# Varying a minibinder against a bacterial N-acetyltransferase

The target is a bacterial [ribosomal protein bS18]-alanine N-acetyltransferase: MTQVKDLELRVLVPADAPDLAALEAAVFDNVWDEQRFFTLLGQGSFIAVGAFQGNALCGYITAYSMGGEAEIVNLAVRQDLRRQAVGGTMLNCFLDRCRMIGVGRVVLDVRRGNRPALALYARCGFMQVGLRKKYYADSGEDALILERFL

The starting design is a helical minibinder of 87 residues: MSEIQRRKRNLRRRLMRQMKRLFDALRKYGGDPSAEEKEEKIDKLEELLEELAEEDMRHAEEEDESLIRRQERKLDEIEEEIDEVLA

The binder's first helix lies across target strands bearing Y64, M66 and V73, and reaches a hydrophobic patch formed by the target's W32, F37, L40 and F46. Charged target residues border this surface, including E24, E69, E71 and R132, while the binder's second helix meets target R36 and Q43.

All structures and binding changes here come from a computational model, not from measurements. Each variant is compared with its parent, the best design so far, and every replacement is in the binder.

## Variant 1: R13K and M16L

In helix 1, R13 forms a salt bridge with target E69, and M16 rests on target Y64, S65, M66, E69 and A70. With both replaced, predicted binding is essentially unchanged, and the parent stays. K13 touches E69 without the salt bridge, while L16 keeps most of methionine's contacts, which may explain the tolerance.

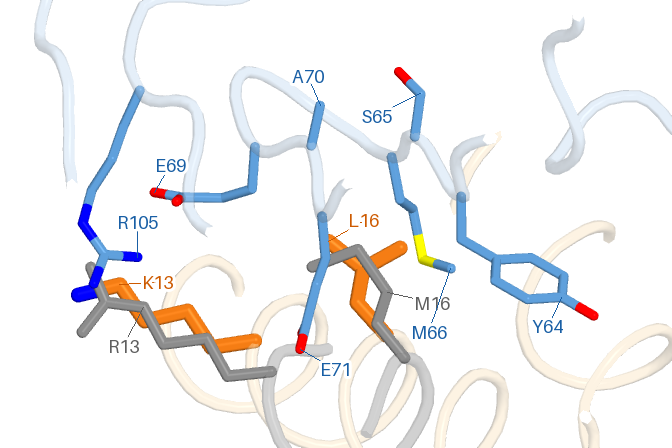
R13K and M16L near target Y64, M66 and E69, with old side chains in gray, new ones in orange and target residues in blue. Dashes in these pictures mark polar contacts in a single prediction; the description keeps to bonds found in a majority of the models.

## Variant 2: M16Y, M19H and F23I

Along helix 1, M16 and M19 share target Y64 and M66, while F23 sits against the hydrophobic patch and target V73. Predicted binding is sharply reduced. The model cannot place this binder reliably, so no contacts explain the loss, though reshaping so much of the nonpolar face could spoil its fit.

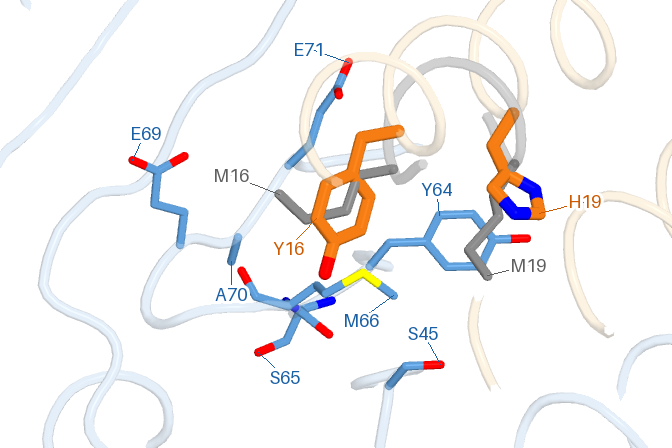
M16Y and M19H beside target S45, Y64 and M66.

## Variant 3: M57R

M57, in helix 2, has no lasting contact with the target. The arginine variant is about level with the parent by the score and is not kept. R57 only grazes target S45. Binder D24 and E50 gain hydrogen bonds while R12, F23 and L26 lose some packing, changes that may offset each other.

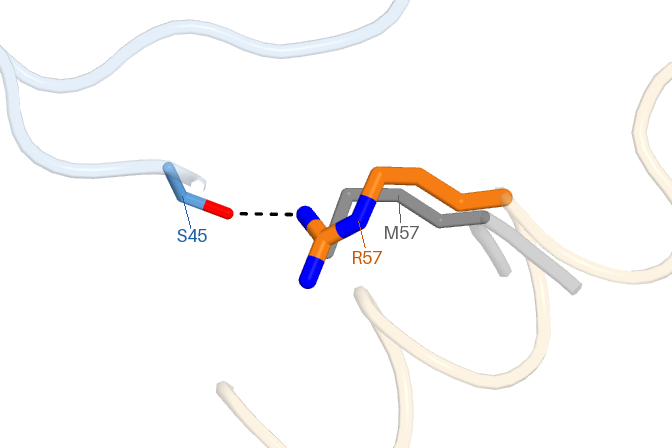
M57R next to target S45.

## Variant 4: M19V, F23V and E50R

M19 touches target Y64 and M66, F23 covers the hydrophobic patch, and E50 in helix 2 lies against target Q43. This variant is expected to be a much weaker binder. V19 keeps its partners and R50 touches target Q43 and S45, but V23 misses target F37, L40 and F46, and binder R13 loses its salt bridge. Poorer coverage of the patch is one plausible contributor.

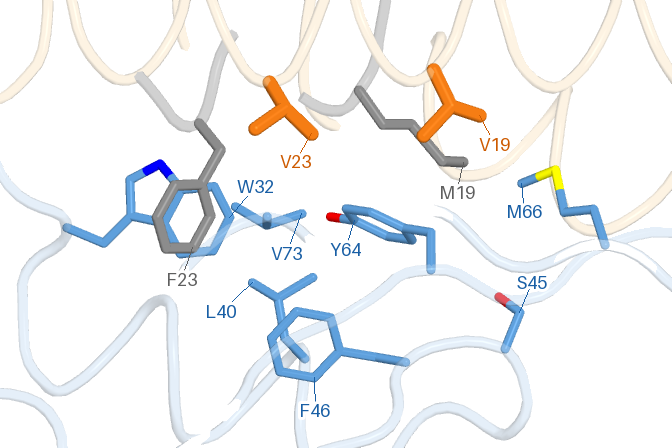
F23V and M19V among target W32, L40, F46 and Y64.

## Variant 5: M19H and R27A

M19 lies on target Y64 and M66. Farther along helix 1, R27 forms a salt bridge with target E24, touches F28 and hydrogen-bonds to N30 and N74. By the score, the variant is far inferior, and its position on the target is uncertain. A more polar residue at 19, the loss of arginine's reach at 27, or both could be responsible.

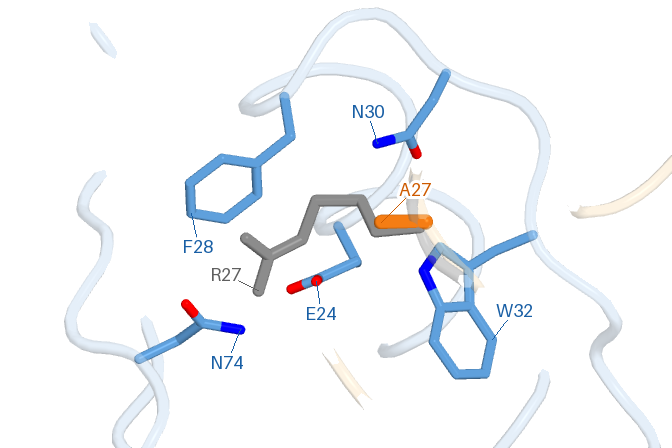
R27A, with the variant laid onto the parent's pose, near target E24, F28, N30 and N74.

## Variant 6: G31S

Binder G31 sits in the loop after helix 1 and brushes the target's V31. Serine here greatly reduces predicted binding. S31 makes no persistent contact with the target, and losing so light a touch does not explain the size of the drop.

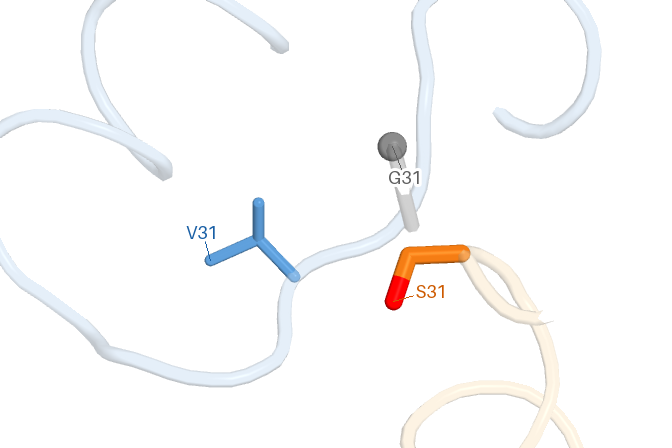
G31S in the binder, with the target's V31.

## Variant 7: G31V

The same loop glycine, in glancing contact with target V31, now becomes valine. Predicted binding is about the same, so glycine stays. The new valine nestles against the target's V31 for no clear gain. Since this larger side chain is tolerated, simple crowding is unlikely to explain the serine result.

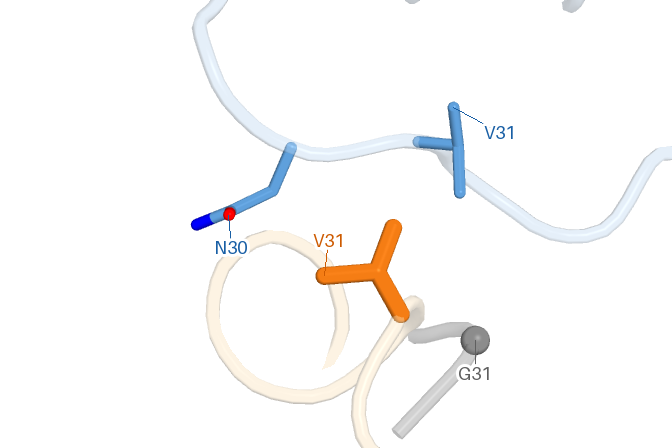
G31V in the binder, with the target's N30 and V31.

## Variant 8: M16Y, R17D and D43Y

M16 rests on the target's strands, R17 sits near the like charge of target R132, and D43 in helix 2 pairs with target R36. The model expects a far weaker binder and finds no dependable placement for it. Tyrosine may be too bulky at 16, and at 43 it cannot form a salt bridge, but the effects cannot be separated.

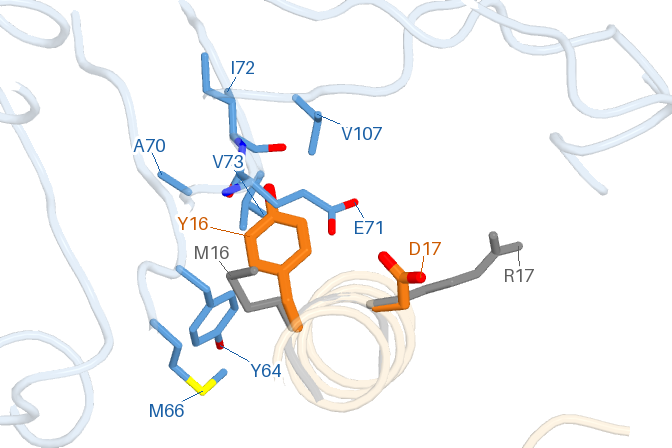
M16Y and R17D, with the variant laid onto the parent's pose, near target Y64, M66 and E71.

## Variant 9: R17V and D43H

These replacements remove the positive R17 near target R132 and the negative D43 that pairs with target R36. Predicted binding is heavily reduced. V17 skims target E71 and R132, H43 has no stable partner, and binder F23 loses target F37, L40 and F46. Any relief from repulsion seems outweighed by the lost salt bridge and packing.

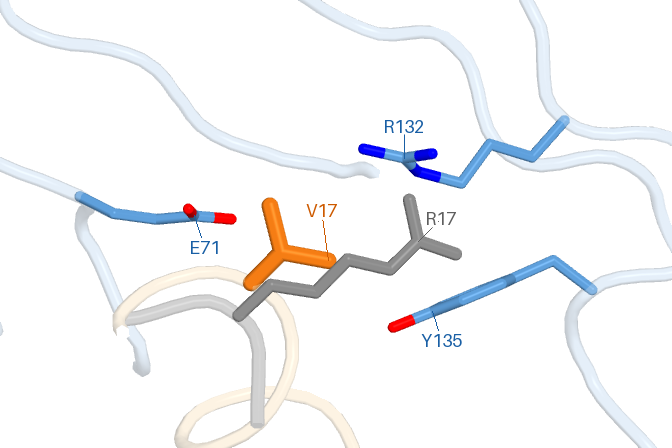
R17V near target E71, R132 and Y135.

## Variant 10: R12F, M16L and M19L

R12, M16 and M19 all contact target M66 from successive turns of helix 1, and R12 also touches target G67. The variant is much inferior by the score, with no trustworthy pose to show why. Because M16L is tolerated in variant 1, suspicion falls on the other replacements or on the combination.

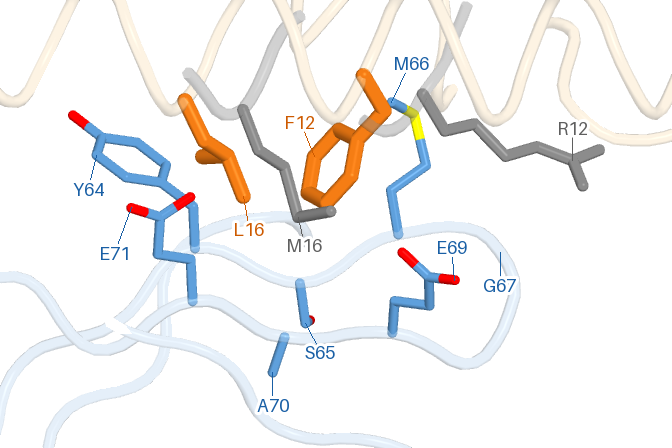
M16L and R12F beside target Y64, M66, G67 and E69.

## Variant 11: R12H, R17E and D24N

In helix 1, R12 lies on target M66 and G67, R17 neighbors target R132, and D24 just reaches target V73. Predicted binding is greatly reduced, and the starting design remains the parent. Glutamate might seem a good match for R132, but it could also be repelled by target E71. Without a reliable pose, that remains a guess.

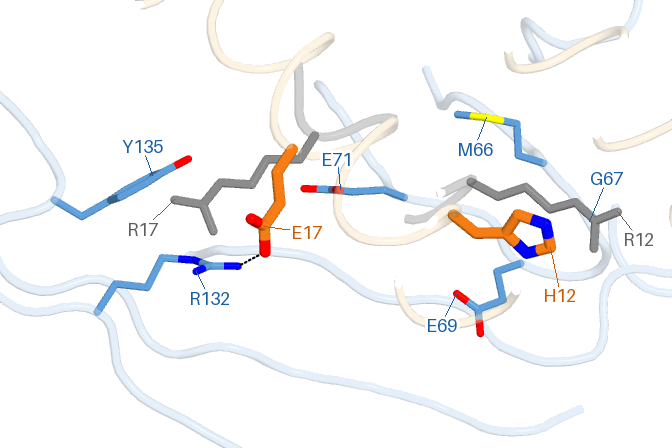
R17E and R12H near target M66, G67, E71 and R132.

## Variant 12: M16L and F23M

M16 covers the target's strands around Y64 and M66, and F23 occupies the hydrophobic patch. Predicted binding is improved, and this variant becomes the parent. L16 retains methionine's partners, while M23 touches target W32, L40 and Y64. Binder D24 and E46 gain hydrogen bonds to target Y135 and Q43, respectively. The helices may settle more favorably, though neither replacement can take the credit alone.

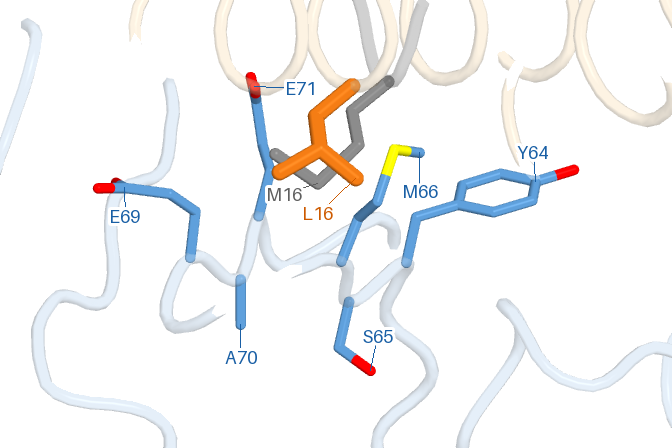
M16L against target Y64, S65, M66, E69 and A70.

## Variant 13: L16M, M23I and R27T

L16 lies on the target's strands, M23 meets target W32, L40 and Y64, and R27 pairs with target E24. The result is expected to be a much weaker binder and is set aside. It adopts a different pose, with M16 touching only target M66, I23 only target Y64, and T27 moving to target R36, T39 and L40. Methionine at 16 is compatible with the original pose, so the changes at 23 and 27 are likelier causes.

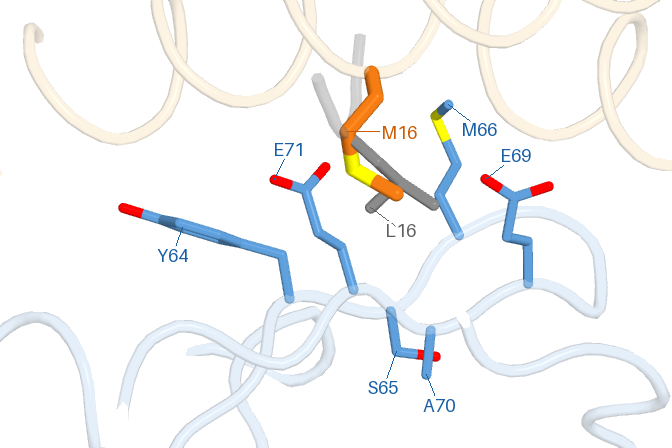
L16M near target Y64, M66 and E69.

## Variant 14: M57R

M57 still lacks a steady partner in the parent carrying L16 and M23. Here arginine is superior by the score and is carried forward. R57 rests on target G44, and binder E50 gains hydrogen bonds to the backbone of target G44 and S45, probably securing helix 2 against that loop. The same replacement is neutral in variant 3, so its value appears to depend on the surrounding sequence.

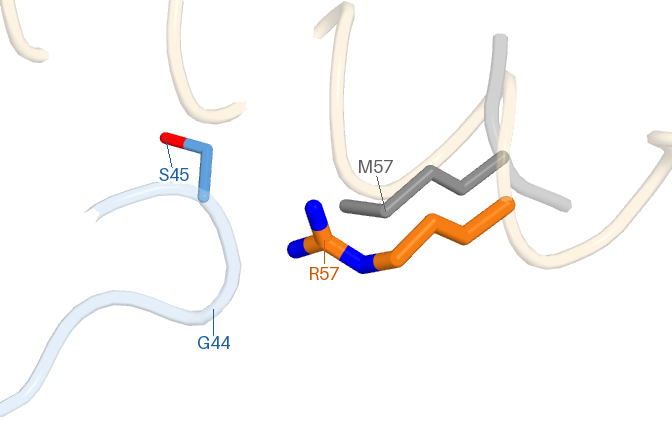
M57R beside target G44 and S45.

## Variant 15: L15V, M23F and S66A

L15 touches target M66, M23 contacts target W32, L40, Y64 and V73, and S66 in helix 3 has no regular target contact. Together the replacements improve predicted binding, giving a new parent. V15 keeps its contact, F23 adds target F37 and F46, and A66 stays out of the interface. Binder E39 gains a salt bridge to target R36, although the hydrogen bonds gained in variant 12 disappear. Fuller coverage by the aromatic ring is a plausible reason, but it is not tested alone.

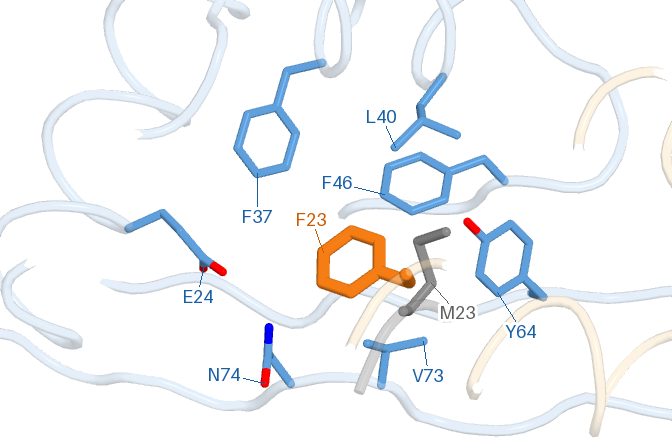
M23F among target F37, L40, F46, Y64 and V73.

## Variant 16: L11F, L26R and R57P

L11 lightly touches target M66, L26 lies against target W32 and R36, and R57 meets target G44. Predicted binding is reduced, so the parent stays. F11 makes fuller contact with M66, but R26 gives up W32 and puts a positive charge beside R36, whose salt bridge to binder E39 is lost. P57 loses G44 and may distort helix 2. Both repulsion and the proline could contribute.

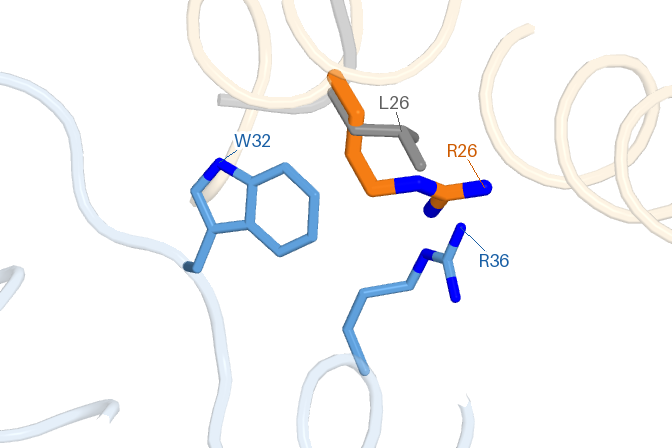
L26R beside target W32 and R36.

## The final design

The best design overall is variant 15: MSEIQRRKRNLRRRVLRQMKRLFDALRKYGGDPSAEEKEEKIDKLEELLEELAEEDRRHAEEEDEALIRRQERKLDEIEEEIDEVLA

It differs from the start by L15V, M16L, M57R and S66A. It is expected to be a much stronger binder, and its interface is predicted with confidence.

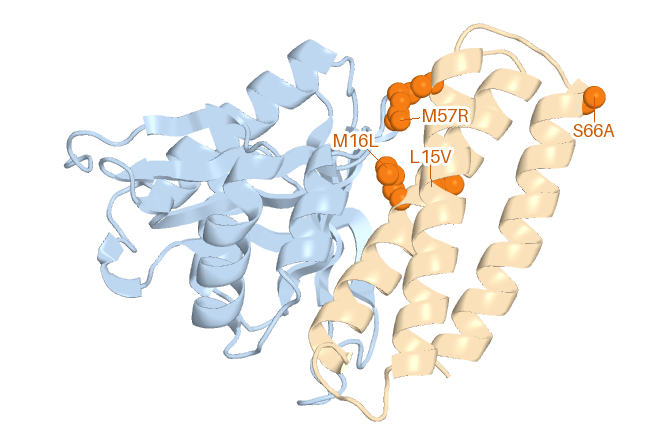
The final complex, with the target in pale blue, the binder in pale orange and side chains that differ from the start as orange spheres.

## What this target wants from a binder

The predictions favor a nonpolar stripe along helix 1. Leucine or methionine at 16 covers the target's strands around Y64 and M66, flanked by valine or leucine at 15 and methionine at 19. Position 23 suits a side chain long enough to reach into the hydrophobic patch, with phenylalanine covering it most fully and methionine also accommodated.

Around that stripe, the favored design matches charges. Binder R13 pairs with target E69, R17 with E71 and D109, K20 with D109, and R27 with E24. From helix 2, the acidic E39 and D43 engage target R36, while binder E50 and R57 meet the target's loop around G44.

The predictions argue against serine at binder position 31, for reasons the contacts leave open. They also caution against valine or isoleucine at 23, tyrosine at 16, histidine at 19, a positive charge at 26, proline at 57, and removing R12, R17, R27 or D43. Those warnings are less certain, because each comes from variants with several replacements at once.